A Helical Minibinder and Its Site on a DUF3240 Protein

The target is a DUF3240 domain-containing protein from Sterolibacteriaceae, and the sequence shown may be one domain of it. Its site consists of helical surfaces and neighboring loops, where nonpolar side chains lie among charged ones. The binder, a 93-residue miniprotein, approaches with its first two helices. All structures and binding effects described here come from computation, and none is measured in a laboratory.

Target sequence: MRPDSDACLKLILPRALEEQVVEFLLHRPQLAGAFVACAVDGHGSSRFMVSAGEEVRGRTERVKIEILTREDMARELVQELRALLPDTNVSYWITAVLAAGSFS

Starting binder sequence: NRREAEFFERAVRIMYRFLARLLRRYRNGGDRNEDDAREAVEISEQQLRVMEARLRRMEREDGGEGSEILREAREYLEKIKSVLEELKRELRQ

Predicted structure:
């Protein structure tokens, strides 16, 4: 756990890419300290959450990855991921974290 | 520069490792999710085209400082091409 984390980077990506992205994050521990992944369903008409093909089928099988880190490191990760996955259906946003810690 | 070459080599190496594992799992019958494999191949082919163009640019602009790293990255890109062709053959079956 990074004790100075003040941001959470959230990624929505195709399930097919989860393994590649997770492995990339594991190679960048200074930027991606702690992260979790969960399966999600995307909804709505926005290309932000759904690909054009998924829109036609009415189904999305996506993975959300949440990365607890510093804001500057989250922004750097976004730049690296854009370079790794150009023109792919990956969405992101960054939220502020008021506090983070571990009971152990 | 050297930092950019190191990032690029790491990215293509991770991409190769991912595709090689996917191929092994598909051949062994333990993971037969065709939709995920087809989507991974489609995305990877797009990645490969962009990565190839980027590597060509880096090779043209290299002053020698990152040449060994770029050579290693080229080797991984060629391996990626081979694995993708094998995956496509498996998916046609």
């Amino acid at each position: 756990m990074r004790p100075d984390s003040d941001a959470c980077l959230k990624l929505i990506l195709p399930r097919a890419l989860e393994e590649q992205v997770v492995e990339f994050l594991l190679h960048r521990p200074q930027l991606a300290g702690a992260f979790v992944a969960c399966a999600v369903d995307g909804h709505g008409s926005s290309r932000f959450m759904v690909s054009a093909g998924e829109e036609v089928r009415g189904r999305t099988e996506r993975v959300k990855i949440e990365i607890l880190t510093r804001e500057d490191m989250a922004r750097e990760l976004v730049q690296e991921l854009r370079a790794l996955l150009p023109d792919t259906n990956v969405s992101y946003w960054i939220t502020a974290v008021l506090a983070a810690g571990s009971f152990s | 520069n050297r930092r950019e070459a190191e990032f690029f080599e790491r990215a293509v190496r991770i991409m190769y490792r991912f595709l090689a594992r996917l191929l092994r799992r598909y051949r062994n019958g333990g993971d037969r999710n065709e939709d995920d494999a087809r989507e991974a191949v489609e995305i990877s082919e797009q990645q490969l085209r962009v990565m190839e163009a980027r590597l060509r640019r880096m090779e043209r602009e290299d002053g020698g400082e990152g040449s060994e790293i770029l050579r290693e990255a080229r080797e991984y890109l060629e391996k990626i091409k081979s694995v993708l062709e094998e995956l496509k053959r498996e998916l046609r079956q």

At the start, binder helix 1 lays Phe7, Arg10, Ile14 and Phe18 along a target surface that includes Gln20, Phe24 and His27, while binder Arg21 and Arg25 form salt bridges to target Glu19. Helix 2 runs from target Arg15 and Ala16 toward the segment from Leu84 to Asp87. Each candidate carries replacements in the binder and is compared with the working design, the best so far, which changes only when a candidate improves on it.

The first candidate, F18L/R54M, is predicted to bind much more weakly. Binder Phe18 packs against target Glu19 and Gln20, and binder Arg54 grazes target Ala83. With leucine and methionine in their places, no reliable bound arrangement emerges, so the loss cannot be traced to either.

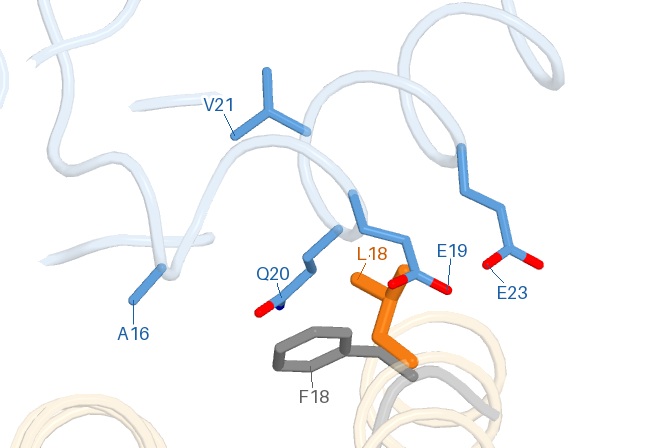
F18L, overlaid on the earlier design's pose near target Glu19 and Gln20, with the old side chain gray, the new one orange and target residues blue. Dashes in these pictures mark polar contacts in a single prediction; some don't hold up in repeat predictions, and the text doesn't count them.

A11E/R13F is computed to be strongly unfavorable. Binder Glu11 presses on target Leu84, which alanine only brushes, while Phe13 gives up arginine's faint contact with target His27. Binder Met51 also leaves Leu84. Placing a carboxylate against a hydrocarbon side chain may cost hydration without offering a partner in return.

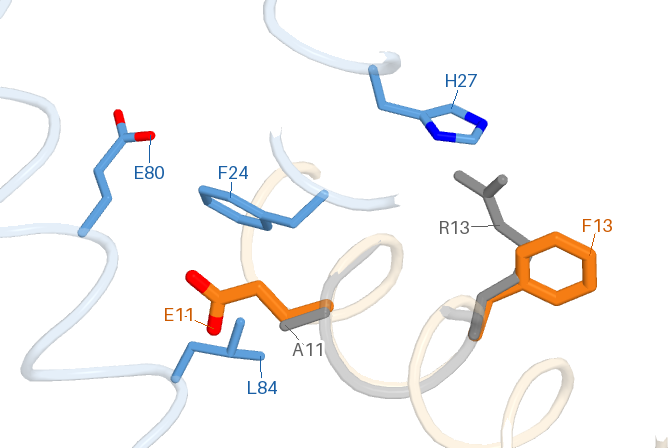
A11E/R13F with target Phe24, His27, Glu80 and Leu84.

The pair I14E/R25S is predicted to be deleterious. Binder Ile14 rests on target Glu23, Phe24 and His27, whereas glutamate pairs with target Arg28 instead. Serine at position 25 drops the salt bridge to target Glu19. The new ion pair apparently cannot repay the lost packing and the lost bridge together.

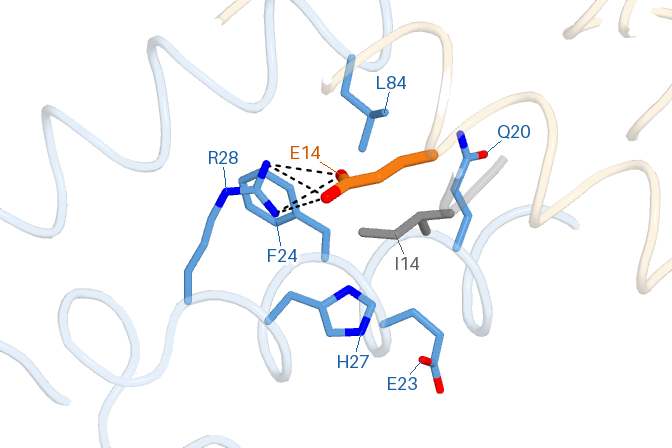
I14E with target Glu23, Phe24, His27 and Arg28.

F18D/R21K is predicted to be severely damaging, and the binder has no dependable pose. Aspartate would bring negative charge near target Glu19, where binder Phe18 packs. Lysine keeps the charge of binder Arg21 but lacks the broad guanidinium group that bridges target Glu19 and Glu23. Either change could contribute.

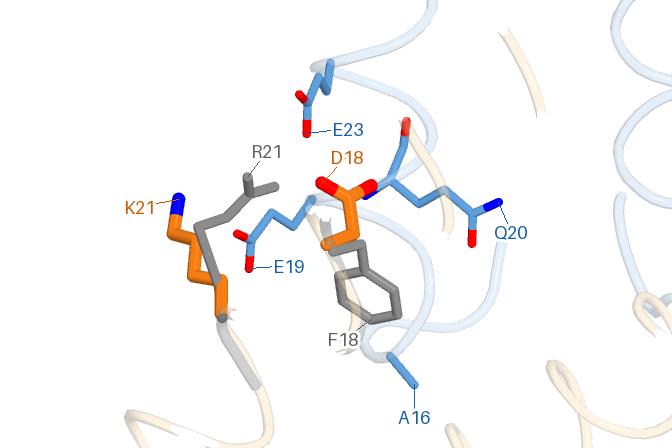
F18D/R21K, overlaid on the earlier design's pose, with target Glu19, Gln20 and Glu23.

D36L/Q47I is predicted to bind more tightly and becomes the working design. Binder Asp36 forms a salt bridge with target Arg15 but also lies near the like charge of target Glu61; leucine packs on Arg15 and Ala16 of the target. Binder Ile47 trades glutamine's hydrogen bond to the target Leu84 backbone for wider packing across Leu85, Pro86 and Thr88. Together, the replacements suggest that nonpolar coverage here can outweigh polar bonds.

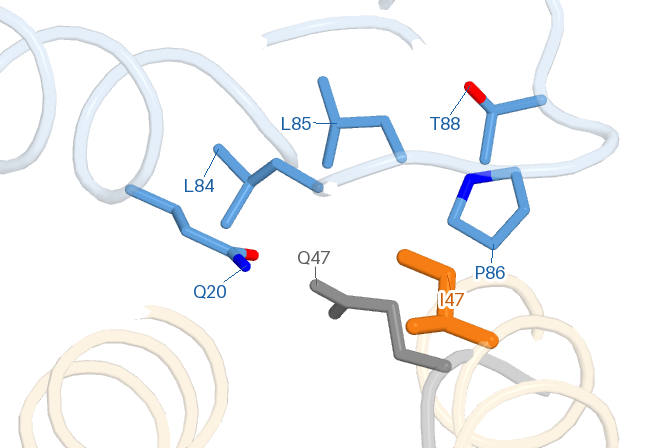
Q47I with target Leu84, Leu85, Pro86 and Thr88.

For R21H/E42D, the computed effect is unfavorable. Binder His21 scarcely reaches target Glu19, in place of arginine's bridges to Glu19 and Glu23. Binder Asp42 loses the bridge that glutamate makes to target Arg57. Both new side chains are shorter, and histidine is usually uncharged, which plausibly explains the broken pairs.

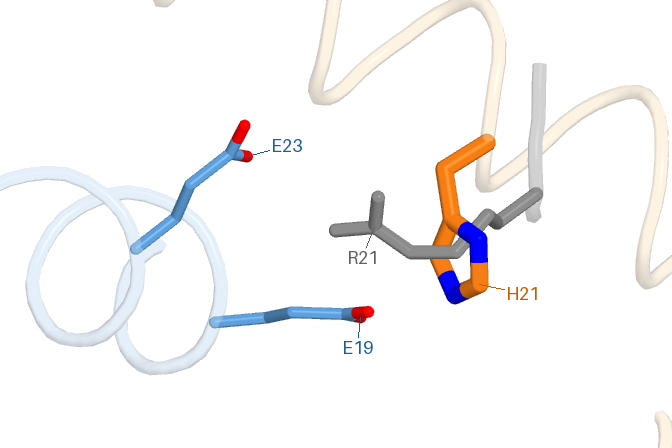
R21H with target Glu19 and Glu23.

N33Y/D35N/E39R/E42D is predicted to be very harmful, leaving the binder's placement uncertain. In the working design, Asn33 skims target Arg15, Glu39 packs on target Ala16, and Asp35 and Glu42 pair with target Arg57. Making this stretch more positive beside target arginines may be costly, though no single replacement can be blamed.

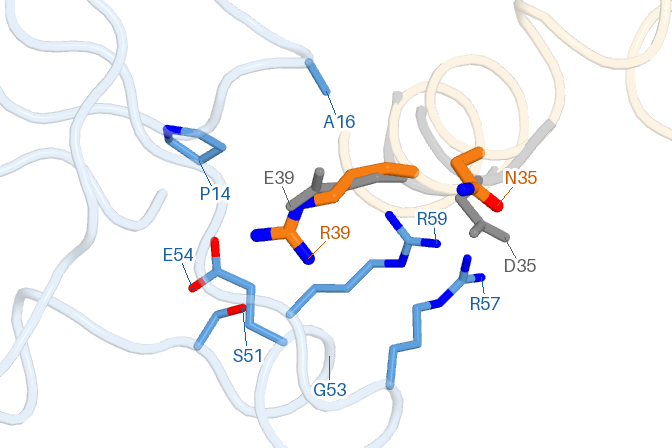
E39R and D35N, overlaid on the earlier design's pose, with target Ala16, Glu54, Arg57 and Arg59.

With L36M/R54V, the binder is predicted to bind far more weakly. Its Met36 keeps leucine's contacts with target Arg15 and Ala16. Valine at position 54 loses arginine's light touch on target Ala83, and binder Met51 slips off target Leu84. These modest changes do not fully explain so large a drop.

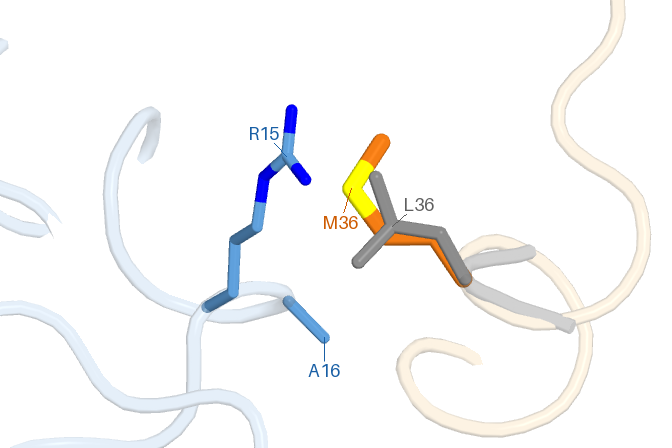
L36M with target Arg15 and Ala16.

G30E/I43L is predicted to be neutral, and the working design stands. Binder position 30 lies in a loop and makes no lasting target contact as either residue. Leucine at position 43 covers target Pro14 and Leu17 just as isoleucine does, consistent with their similar size and nonpolar character.

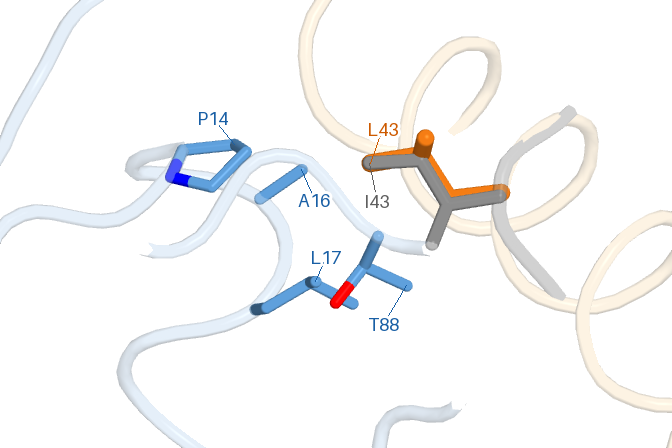
I43L with target Pro14, Ala16, Leu17 and Thr88.

The candidate R25W/A40T is computed to be highly unfavorable. Binder Trp25 abandons arginine's salt bridge to target Glu19 and finds no steady substitute. Binder Thr40, like alanine, only grazes target Ala16. The missing charge pair is the visible loss, although threonine's lower helix propensity may also matter.

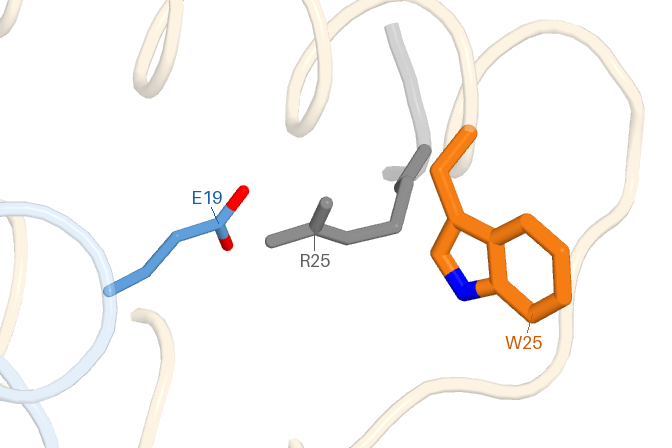
R25W with target Glu19.

F7L/R10L is predicted to be beneficial, and both replacements are carried forward. Binder Leu7 retains phenylalanine's packing on target Phe24 and Glu80, though not on Ala83. Binder Arg10 sits near the like charge of target Arg28, whereas leucine packs on target Phe24 and His27. Binder Ile14 also gains contact with target Gln20. Relieved repulsion and better cover for the aromatic rings are likely reasons.

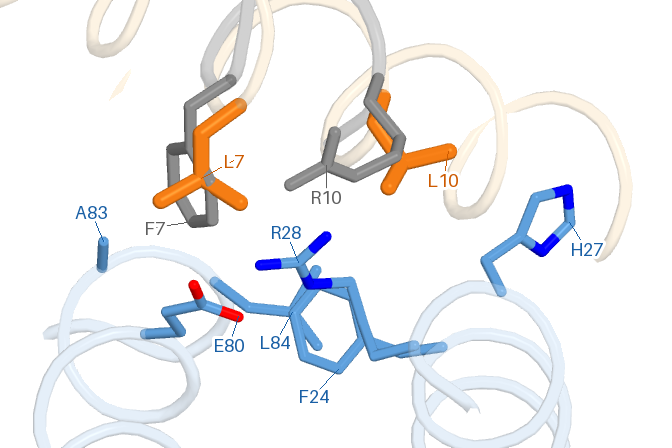
F7L/R10L with target Phe24, His27, Arg28 and Glu80.

A5V/I43L is predicted to be tolerated, with no clear gain, and is not retained. Neither alanine nor valine at binder position 5 engages the target steadily. Binder Leu43 again reproduces isoleucine's packing on target Pro14 and Leu17.

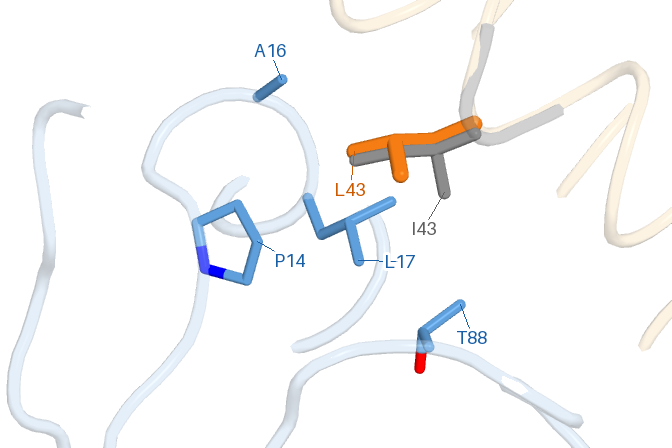
I43L beside target Pro14 and Leu17.

L10W/L36D is predicted to be highly deleterious. Binder Trp10 meets the same target rings as leucine, Phe24 and His27, but binder Ile14 loses target Gln20, perhaps because the bulkier group shifts the helix. Binder Asp36 regains its salt bridge with target Arg15 while surrendering leucine's packing on Arg15 and Ala16. The restored bridge does not rescue the pair.

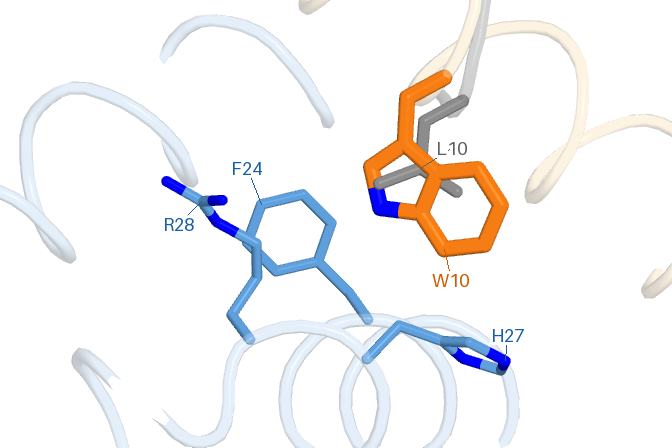
L10W with target Phe24, His27 and Arg28.

The combination F18L/E39R is predicted to bind much more weakly. Binder Leu18 keeps phenylalanine's contacts with target Glu19 and Gln20 and adds Glu23, while Arg39 loosens glutamate's packing on target Ala16. Meanwhile, binder Arg17 and Arg21 lose their bridges to target Glu23, and binder Arg25 its bridge to Glu19. Disruption of this charged network probably contributes.

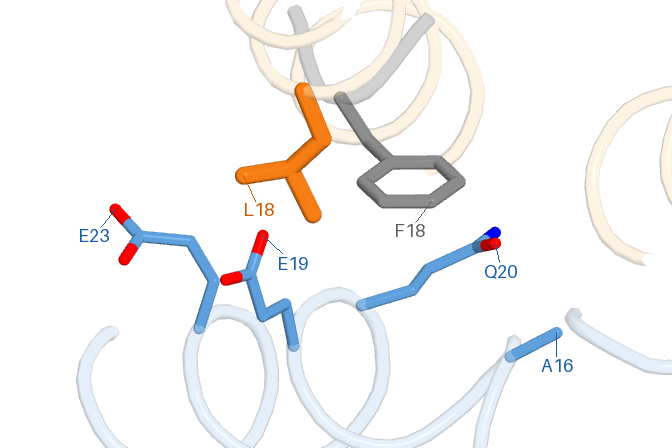
F18L with target Glu19, Gln20 and Glu23.

F18I/E39M is computed to be markedly unfavorable. Binder Ile18 still packs on target Glu19 and Gln20, and Met39 on target Ala16, while binder Arg54 leaves target Pro86. The contacts explain little here, although removing the negative charge at position 39 is a possible cost.

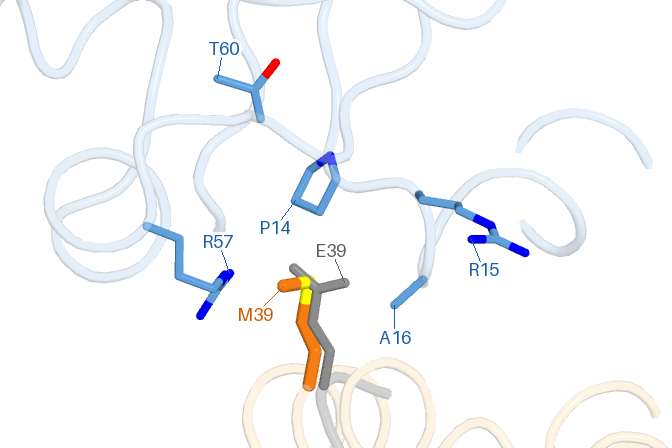
E39M with target Arg15, Ala16 and Arg57.

L36E/R54Y is predicted to do substantial damage. Binder Glu36 keeps leucine's contact with target Arg15 but not with Ala16. In this working design, Arg54 hydrogen-bonds to the target Ala83 backbone and packs on Ala83 and Pro86; tyrosine does neither. Binder Leu7 and Met51 also part from target Phe24 and Leu84, respectively, suggesting a broader loosening.

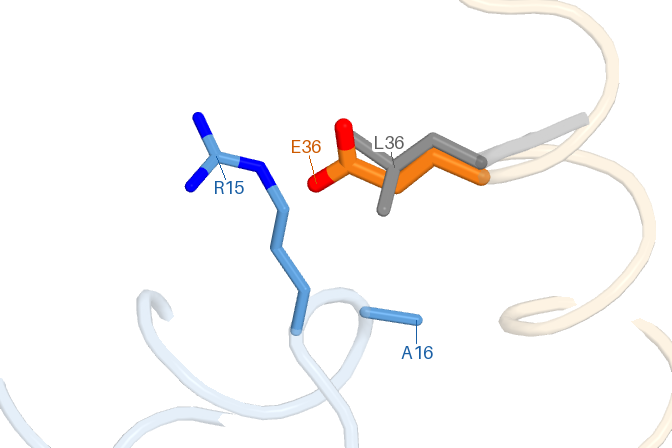
L36E with target Arg15 and Ala16.

D35W/V50I is predicted to be harmless but no improvement, so it is set aside. Binder Asp35 has no steady target contact in this working design, whereas tryptophan packs along target Arg59, Thr60 and Glu61 and hydrogen-bonds to the Arg59 backbone. Binder Ile50 extends valine's contact with target Pro86 to Asp87. Added contact alone evidently does not ensure a predicted gain.

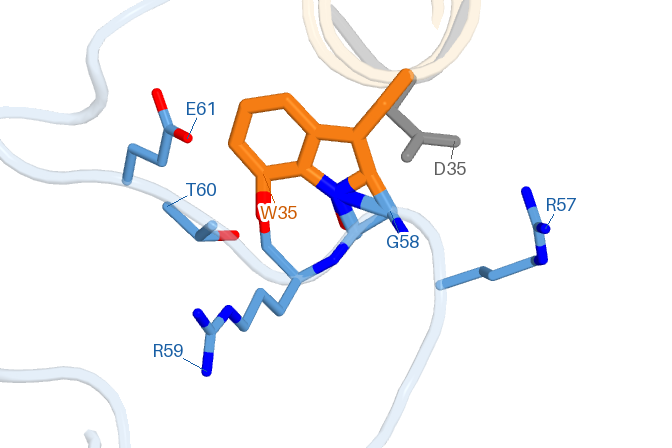
D35W with target Arg59, Thr60 and Glu61.

M15N/F18V/E42R/V50A is predicted to be advantageous and becomes the working design. Binder Met15 only brushes target Gln20, but asparagine hydrogen-bonds to the target Leu84 backbone. Binder Val18 preserves packing on target Glu19 and Gln20, Ala50 stays on target Pro86, and position 42 has no steady contact before or after. Binder Ile14 gains target Leu84 as Met51 leaves it, and binder Arg54 loses its Ala83 hydrogen bond and Pro86 packing. Smaller side chains may let the helices settle differently around the new bond, but no replacement is tested alone.

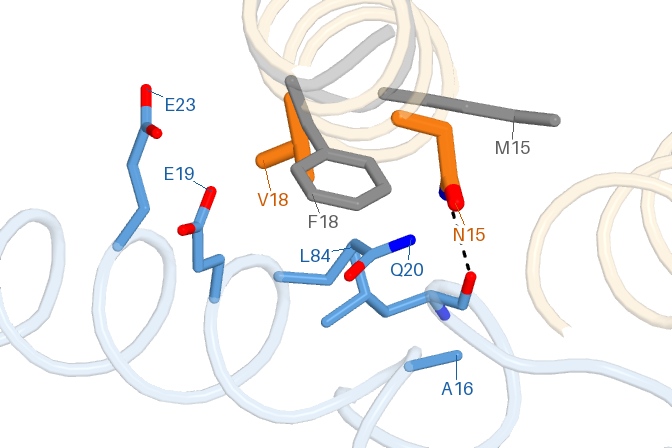
F18V and M15N with target Glu19, Gln20 and Leu84.

This candidate is the best overall. It combines D36L/Q47I, F7L/R10L and M15N/F18V/E42R/V50A, has a confidently modelled interface, and is predicted to bind far more tightly than the starting design.

Final binder sequence: NRREAELFELAVRINYRVLARLLRRYRNGGDRNEDLAREAVRISEQILRAMEARLRRMEREDGGEGSEILREAREYLEKIKSVLEELKRELRQ

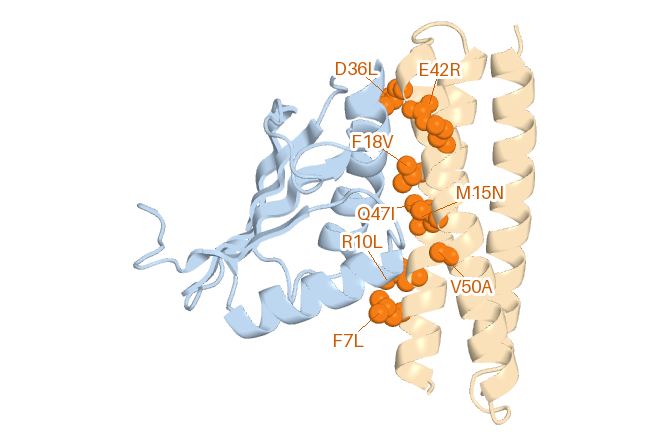
The final complex, with the target pale blue, the binder pale orange and side chains that differ from the start shown as orange spheres.

The predictions favor a binder that covers this target with medium-sized nonpolar side chains and meets its acidic edge with arginines. On helix 1, Leu7, Leu10 and Ile14 surround target Phe24, Ala11 lies against target Leu84, and Asn15 bonds to that residue's backbone. Binder Arg21 and Arg25 supply long, positive partners for target Glu19, with Arg21 also reaching Glu23. On helix 2, the favored set is Leu36 against target Arg15 and Ala16, Glu39 on Ala16, isoleucine or leucine at 43 over target Pro14 and Leu17, and Ile47, Ala50 and Met51 around target Pro86. Binder position 18 depends on context: valine appears in the best design, while leucine, isoleucine and aspartate appear only in poorer candidates.

The predictions argue against acidic residues at binder positions 11, 14 and 36, arginine or tryptophan at 10, and giving up Arg21, Arg25 or Glu39. Keeping binder Arg54 is also the safer choice, although its role is unclear. Because every candidate combines replacements, these preferences are inferences from groups of changes.